Mutating a nanobody against an Actinomycetes reverse transcriptase-like protein

The target is a reverse transcriptase-like protein from an Actinomycetes bacterium, possibly a single domain of it: MTDESTEDRTELKKGLYLLKIDGGKKASAAGDRALGAYGFVLSDPTGKGMPDGQQGKLLEQPVGDPHSAEYEGLLAGLEFARQRDIQYIAVFSDSRTLVNQVNLLWKSSNHLTEYCSRASDAFAGFKGWQVSWIPRKWNDQADGEVRRAFQDAAGPAEVEHAD

The starting binder is a nanobody, numbered sequentially along its chain: QVQLVESGGGLVQPGRSLRLSCAASGYTDSGYYMAWYRQAPGKQRELVASITSNGFTIYADSVKGRFTISRDNGKNTVYLQMNSLKPEDTAVYYCNVALSDYWGQGTQVTVSS

This is the structural model for those sequences.
């Protein structure tokens, strides 16, 4: 009785999981590196949140722009999904830069070229993947994880987000 | 609310083709992807194909090369062209809209000799 449902969780792995991502950087003087954080929210094919699938984390090293933080969120979310043998994943980002770089161009600036390569490698672990742009107002859950990560580390401060 | 209506299922012989349609209405906040799933008796629902509003697609390995998902951007309609059908494709086929738990009632596809 107590564990009957856990034996068949592998059946959900054949569905399309939904991953929302976001990243941010503390406000700073132009061009300065500052504390960054990422957030992601992973939902199962029925739209229900995965256990432990809402995560926000401070980055160990300062970032120069919020795009780097959002790529860190992408990579972390994809790794989380891979550890759970998820096979099909749709990623949603409110950064047009990230979405375009991952989907079509792979012609990124030098500071994002390594991230694009790492993203390509991470996606190769899935049988199928998609990345789509969404408006920020539809990305509130992932943004909330970024804000929570910053709140846990320090008092209130303005946060720069990737666009 | 969101309503999804699947159609185009039927009984066909192996090797034949079917074309499924899914019309969505009441869906105003999203169109980021539409997907086909299927569920055989006693099995869990599984992804068949997914397509984003700008045409990026995913296919399950079991159908890649045989099935084609497409959409009519102007009509909130997604299609599944199923060629070279096999008995293991027998299932109820459902469509689903991104970022939601809305599902249609399904359309039965039966492939039998």
């Amino acid at each position: 009785m107590t564990d009957e449902s856990t034996e068949d969780r592998t059946e959900l792995k054949k569905g399309l999981y939904l991953l929302k991502i976001d990243g941010g950087k503390k406000a700073s003087a132009a061009g300065d590196r500052a504390l960054g954080a990422y957030g992601f929210v992973l939902s199962d094919p029925t739209g229900k949140g995965m256990p432990d699938g809402q995560q926000g984390k401070l980055l160990e090293q300062p970032v120069g722009d919020p795009h780097s933080a959002e790529y860190e969120g992408l990579l972390a979310g994809l790794e989380f999904a891979r550890q759970r043998d998820i096979q099909y994943i749709a990623v949603f980002s409110d950064s047009r830069t990230l979405v375009n770089q991952v989907n079509l161009l792979w012609k990124s600036s030098n500071h994002l070229t390594e991230y694009c390569s790492r993203a390509s490698d991470a996606f190769a672990g899935f049988k199928g993947w998609q990345v789509s742009w969404i408006p920020r107002k539809w990305n509130d859950q992932a943004d909330g994880e970024v804000r929570r990560a910053f709140q846990d580390a320090a008092g209130p401060a303005e946060v720069e987000h990737a666009d | 609310q969101v309503q999804l209506v699947e159609s185009g299922g039927g009984l066909v012989q192996p090797g034949r083709s079917l074309r499924l349609s899914c019309a969505a209405s009441g869906y105003t906040d999203s169109g980021y992807y539409m997907a086909w799933y299927r569920q055989a008796p006693g099995k869990q629902r599984e992804l068949v194909a997914s397509i984003t509003s700008n045409g990026f697609t995913i296919y399950a390995d079991s159908v890649k090369g045989r099935f084609t998902i497409s959409r009519d951007n102007g009509k909130n309609t997604v299609y599944l062209q199923m060629n070279s059908l096999k008995p293991e494709d027998t299932a109820v086929y459902y469509c689903n809209v991104a970022l939601s738990d809305y599902w249609g009632q399904g359309t039965q596809v039966t492939v039998s000799s």

All structures and binding effects described here come from computation and have not been measured in a laboratory.

The first mutation modeled is isoleucine 51 to valine, in the binder's CDR2 loop, and it appears to impair binding. Ile51 only grazes the target's Gln130, yet the variant cannot be placed on the target with confidence. So faint a contact does not explain the result. Valine is shorter by a carbon, and it may give the loop less support from within the nanobody.

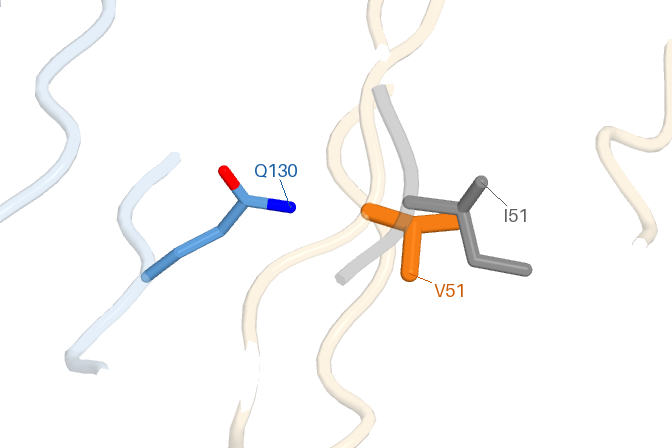
Isoleucine 51 to valine, overlaid on the parent's pose near Gln130, with the old side chain in gray, the new one in orange and target residues in blue. Throughout, dashed lines are the polar contacts of just the one model drawn; only those that persist from model to model count as bonds in the text.

On the next prediction, mutating serine 50 to tyrosine would make binding weaker. Ser50, also in CDR2, forms a hydrogen bond with Gln130, which lies on a strand of the target. With tyrosine, no reliable binding pose emerges. Both side chains carry a hydroxyl, but tyrosine holds it at the far end of a large ring, which probably does not fit where serine sits.

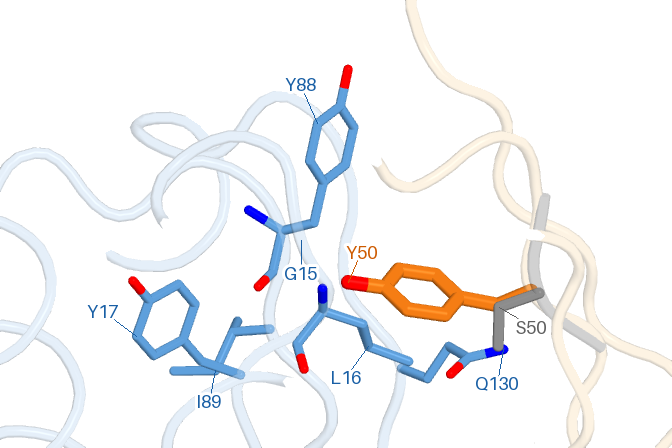
Serine 50 to tyrosine, overlaid on the parent's pose, with target residues including Leu16, Tyr88 and Gln130.

For binding to the target, serine 50 to lysine is predicted to be harmful. The model again settles on no dependable complex in which to look for the bond to Gln130. Lysine can donate hydrogen bonds and is more flexible than tyrosine, but it is long and charged. Together, the two variants suggest that this spot has little spare room.

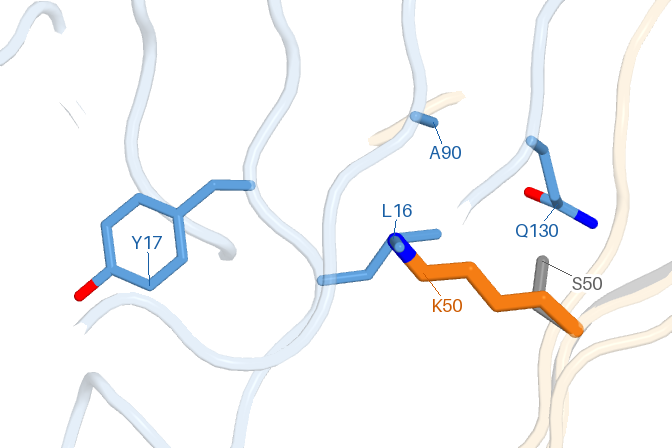
Serine 50 to lysine, overlaid on the parent's pose, with the target's Leu16, Tyr17, Ala90 and Gln130.

In the modeled complex, threonine 52 to asparagine is an affinity-enhancing change. Thr52 in CDR2 rests against the target's Gln130, whereas Asn52 hydrogen bonds to the backbone of Val131 and to Ser132, farther along the same strand. An amide can both donate and accept hydrogen bonds, and asparagine's slightly longer reach seems to bring it to these polar partners. This variant becomes the parent sequence, on which subsequent mutations are made.

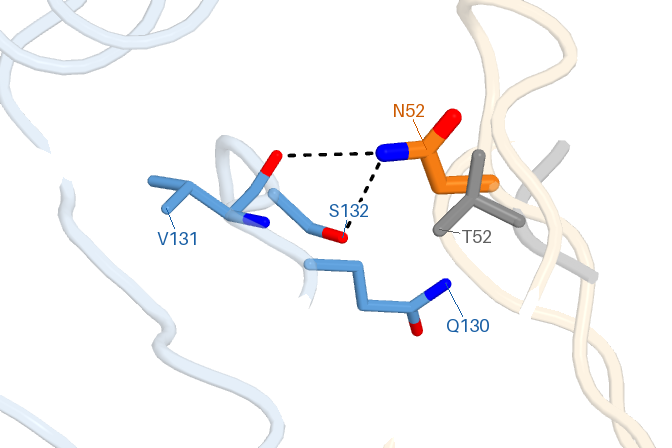
Threonine 52 to asparagine beside the target's Gln130, Val131 and Ser132.

The binder is next changed by isoleucine 58 to proline, and the predicted consequence is impaired binding. Ile58, at the end of CDR2, lies against the target's Tyr88, Gly128, Trp129 and Gln130, bridging two strands. The proline variant has no trustworthy pose. Proline has less reach and no backbone NH, so it may both give up packing and distort the binder's own strand.

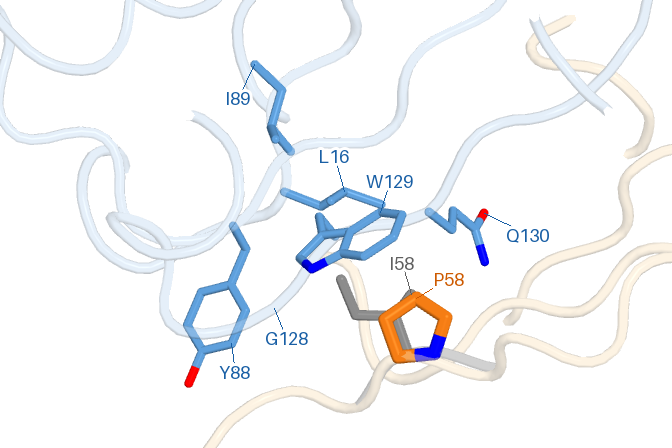
Isoleucine 58 to proline, overlaid on the parent's pose, with target residues including Tyr88, Gly128, Trp129 and Gln130.

Asparagine 52 to tyrosine is modeled next, and it appears to impair binding severely. The parent's hydrogen bonds to the target's Val131 and Ser132 give way to a complex too uncertain to interpret. A bulky ring is unlikely to put its hydroxyl where the compact amide meets the strand.

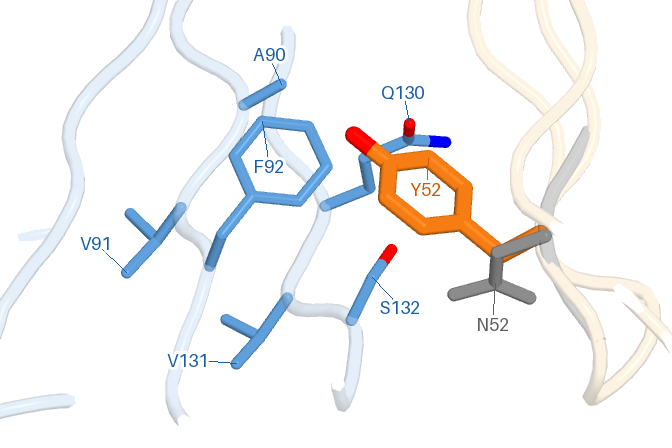
Asparagine 52 to tyrosine, overlaid on the parent's pose, with target residues including Phe92, Val131 and Ser132.

According to the prediction, isoleucine 58 to methionine would leave binding about the same. Met58 still touches the target's Gln130 but exchanges Tyr88, Gly128 and Trp129 for Leu16, and the nanobody shifts. The binder's Val2 now meets Trp138, Asn52 lies against Ser132, and Asn54 hydrogen bonds to Asn103. In return, the binder loses the hydrogen bond from Ser50 to Gln130, the salt bridge from Asp61 to Lys127, and the contact of Leu99 with Ile134. Flexible methionine seems to permit a different arrangement whose gains and losses roughly cancel. The parent sequence keeps Ile58.

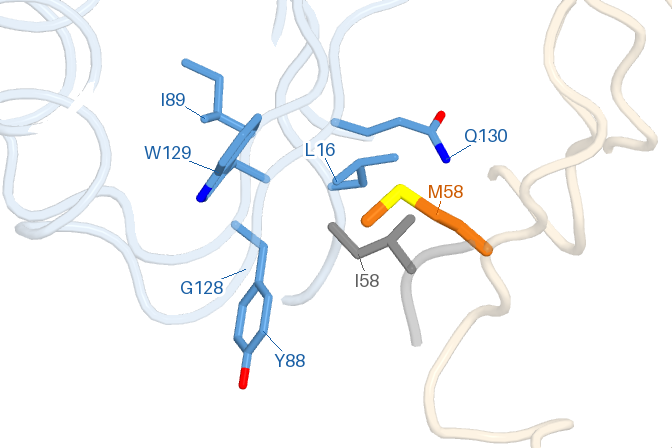
Isoleucine 58 to methionine, with target residues including Leu16, Tyr88 and Gln130.

Isoleucine 58 to threonine is computed to be very harmful to binding. No convincing pose is found to replace the one in which Ile58 covers the target's Tyr88 and the stretch from Gly128 to Gln130. Threonine branches like isoleucine but is shorter and more polar. Since methionine is tolerated in this parent and proline is not, the site seems to need a nonpolar side chain of some length.

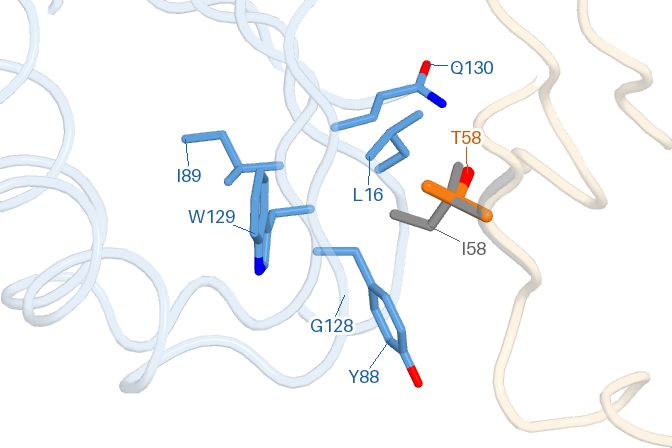
Isoleucine 58 to threonine, overlaid on the parent's pose, with target residues including Tyr88, Gly128, Trp129 and Gln130.

For the binder in complex with the target, aspartate 101 to glutamine is predicted to be a strongly affinity-enhancing change. Asp101, in CDR3, has no consistent contact with the target. Gln101 just brushes Thr46 and Gly47 in a target loop, while the binder's Leu99 loses touch with Ile134. These small differences do not account for so large a gain. Removing a negative charge may make the approach to the loop easier, or may change how CDR3 sits. The parent sequence now carries both Asn52 and Gln101.

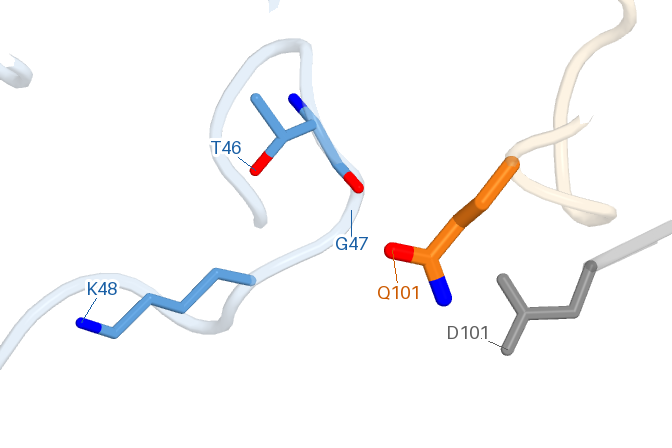
Aspartate 101 to glutamine beside the target's Thr46, Gly47 and Lys48.

The binder is then changed by serine 50 to histidine, and what follows in the model is a large loss of binding. In the current parent, Ser50 hydrogen bonds to the target's Gln130 through both backbone and side chain. With histidine, the position of the nanobody becomes uncertain. As with tyrosine and lysine, the ability to form hydrogen bonds apparently cannot make up for extra bulk.

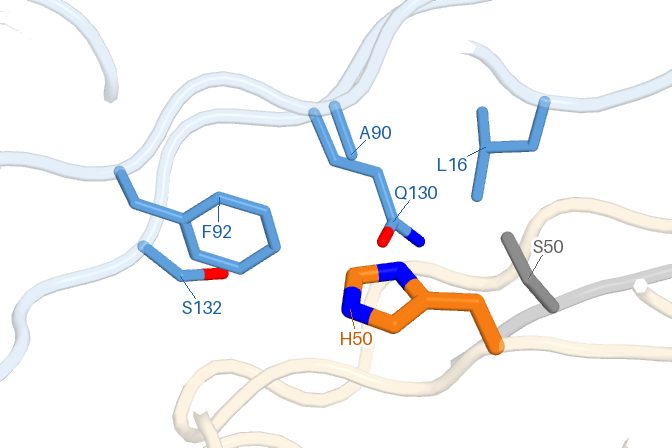
Serine 50 to histidine, with target residues including Leu16, Phe92 and Gln130.

Two mutations are modeled together, isoleucine 58 to methionine and leucine 99 to valine, and they appear to impair binding greatly. Met58 contacts the target's Leu16, Trp129 and Gln130 but leaves Tyr88 and Gly128. In CDR3, Val99 keeps leucine's contact with Phe92 and adds packing and a backbone hydrogen bond with Lys20. The pose shifts, bringing the binder's Tyr32 and Ser53 to Trp133 and its Gln44 to Thr46.

The cost appears to fall on the nanobody's framework. Tyr37 loses its hydrogen bond to the target's Leu16 backbone, Glu46 leaves Lys14, and Leu47 loses its backbone pairing with Lys14. The new contacts do not seem to replace this grip, although this variant alone cannot show which mutation is responsible.

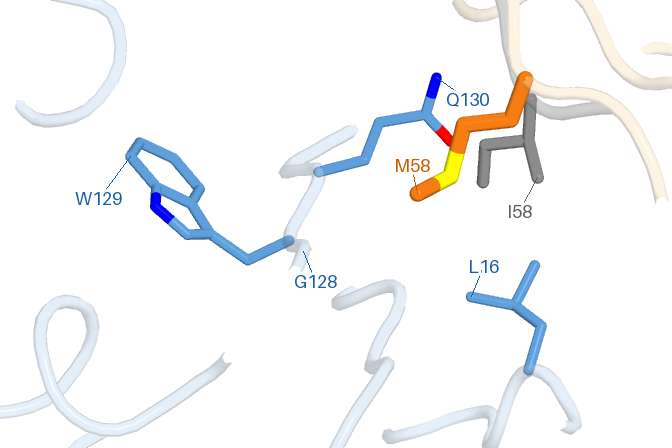
Isoleucine 58 to methionine in the double variant, with the parent overlaid on the new pose and the target's Leu16, Gly128, Trp129 and Gln130.

On this prediction, isoleucine 58 to methionine by itself, in the parent that carries Gln101, would make binding much weaker. Met58 again lies on the target's Leu16, Trp129 and Gln130, away from Tyr88 and Gly128. The shifted binder gains contacts from Val2 to Trp138, Tyr32 to Trp133 and Asn54 to Asn103, but loses the same framework interactions with Lys14 and Leu16. Methionine is therefore enough to cause the loss without Val99. It was neutral before Gln101 arrived, which shows why a mutation needs retesting when its parent sequence changes.

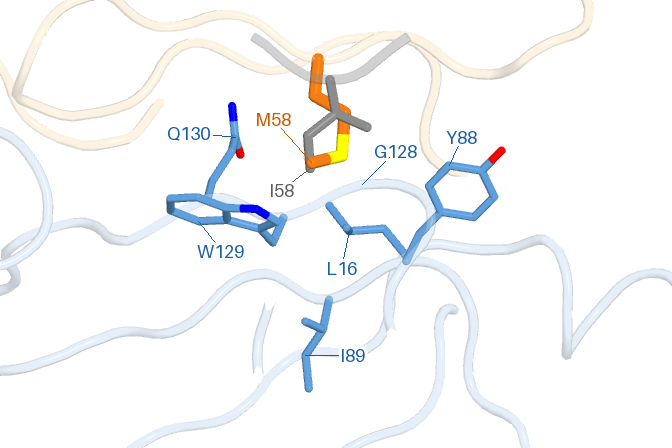
Isoleucine 58 to methionine as a single mutation, with target residues including Leu16, Tyr88, Trp129 and Gln130.

For binding to the target, isoleucine 58 to methionine combined with alanine 98 to tyrosine is predicted to be beneficial. Ala98, in CDR3, scarcely reaches the target's Phe92. Tyr98 lies against Leu16, Leu18 and Phe92 and hydrogen bonds to Gln130, a good match for a nonpolar ring with a polar tip. Met58 now retains all of isoleucine's partners and adds Leu16, and the binder's Tyr33 gains a hydrogen bond to the backbone of Trp133.

Because methionine alone does badly in this same parent, Tyr98 is what turns the result around, perhaps by filling a gap and holding the pose in place. Tyr98 is not tested alone, so whether Met58 adds anything remains open. Both mutations enter the parent sequence.

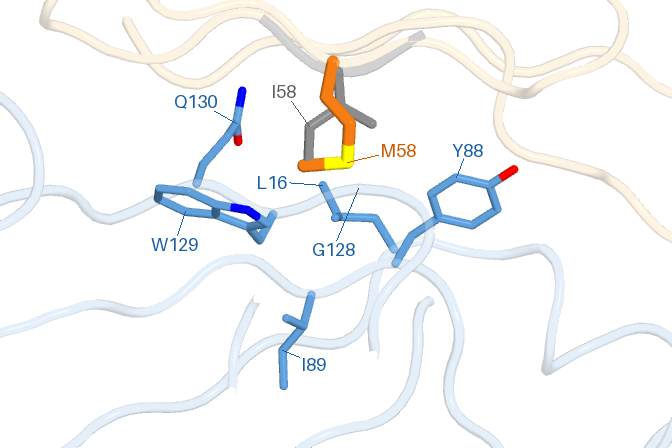
Isoleucine 58 to methionine in the variant that also carries Tyr98, with target residues including Leu16, Tyr88, Gly128, Trp129 and Gln130.

In the modeled complex, serine 50 to leucine together with leucine 99 to tyrosine is a strongly affinity-reducing change. In the parent, Ser50 hydrogen bonds to the target's Gln130 and Leu99 sits against Phe92 and Trp138. The variant yields no reliable pose. Leucine adds bulk at position 50 and removes the hydroxyl, which fits the earlier losses there, but Tyr99 could also crowd the interface. The two effects cannot be separated.

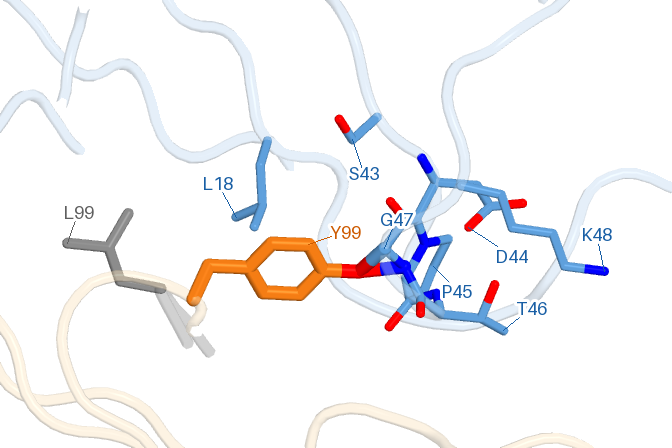
Leucine 99 to tyrosine in the double variant, with the target's Leu18 and the stretch from Ser43 to Lys48.

The binder is changed by asparagine 52 to isoleucine, and the expected result is a severe impairment of binding. Asn52 hydrogen bonds to the target's Ser132 in this parent, and the variant cannot be confidently positioned. Isoleucine is close to asparagine in size but has no polar group on its side chain. Taken with threonine and tyrosine, it suggests that position 52 needs to be both compact and polar.

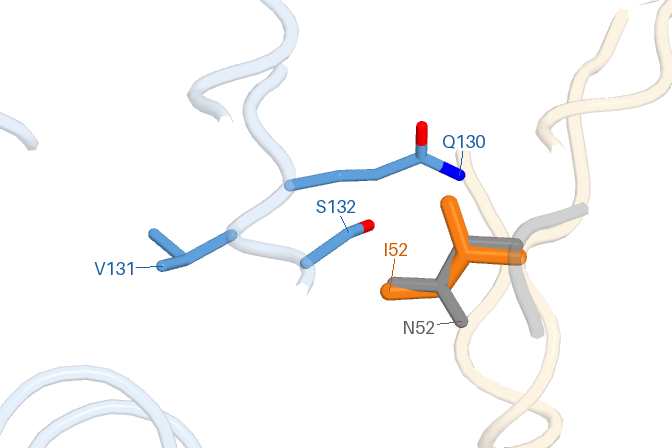
Asparagine 52 to isoleucine, overlaid on the parent's pose, with the target's Gln130, Val131 and Ser132.

The best design overall carries Asn52, Met58, Tyr98 and Gln101. Its interface is modeled with confidence, and it is predicted to bind far better than the starting nanobody: QVQLVESGGGLVQPGRSLRLSCAASGYTDSGYYMAWYRQAPGKQRELVASINSNGFTMYADSVKGRFTISRDNGKNTVYLQMNSLKPEDTAVYYCNVYLSQYWGQGTQVTVSS

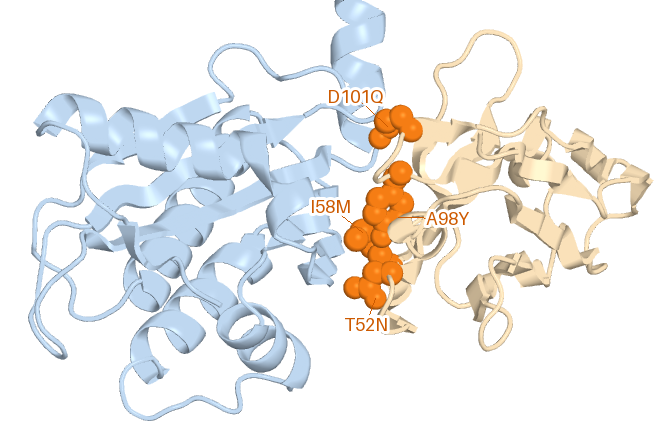
The final complex, with the target in pale blue, the binder in pale orange and the side chains that differ from the start as orange spheres.

The predictions favor a binder that meets the target's strand from Gln130 to Ser132 with small polar side chains: serine at position 50 and asparagine at 52. On the neighboring surface formed by Leu16, Leu18, Tyr88 and Phe92, they favor larger, mostly nonpolar ones. Tyr98 covers part of this surface while bonding to Gln130, the binder's Tyr33 and Leu99 rest on Phe92, and position 58 takes isoleucine, or methionine when accompanied by Tyr98. At position 101, near the target's Thr46 and Gly47, neutral glutamine is preferred to aspartate.

The favored pose also keeps the framework's Tyr37, Glu46 and Leu47 against the target loop from Lys14 to Leu16, and the binder's Asp61 paired with Lys127. The predictions argue against larger residues at position 50, bulky or purely nonpolar ones at 52, proline or threonine at 58, and shortening Ile51 to valine. They also disfavor mutations that gain contacts elsewhere at the expense of the framework's hold on that loop.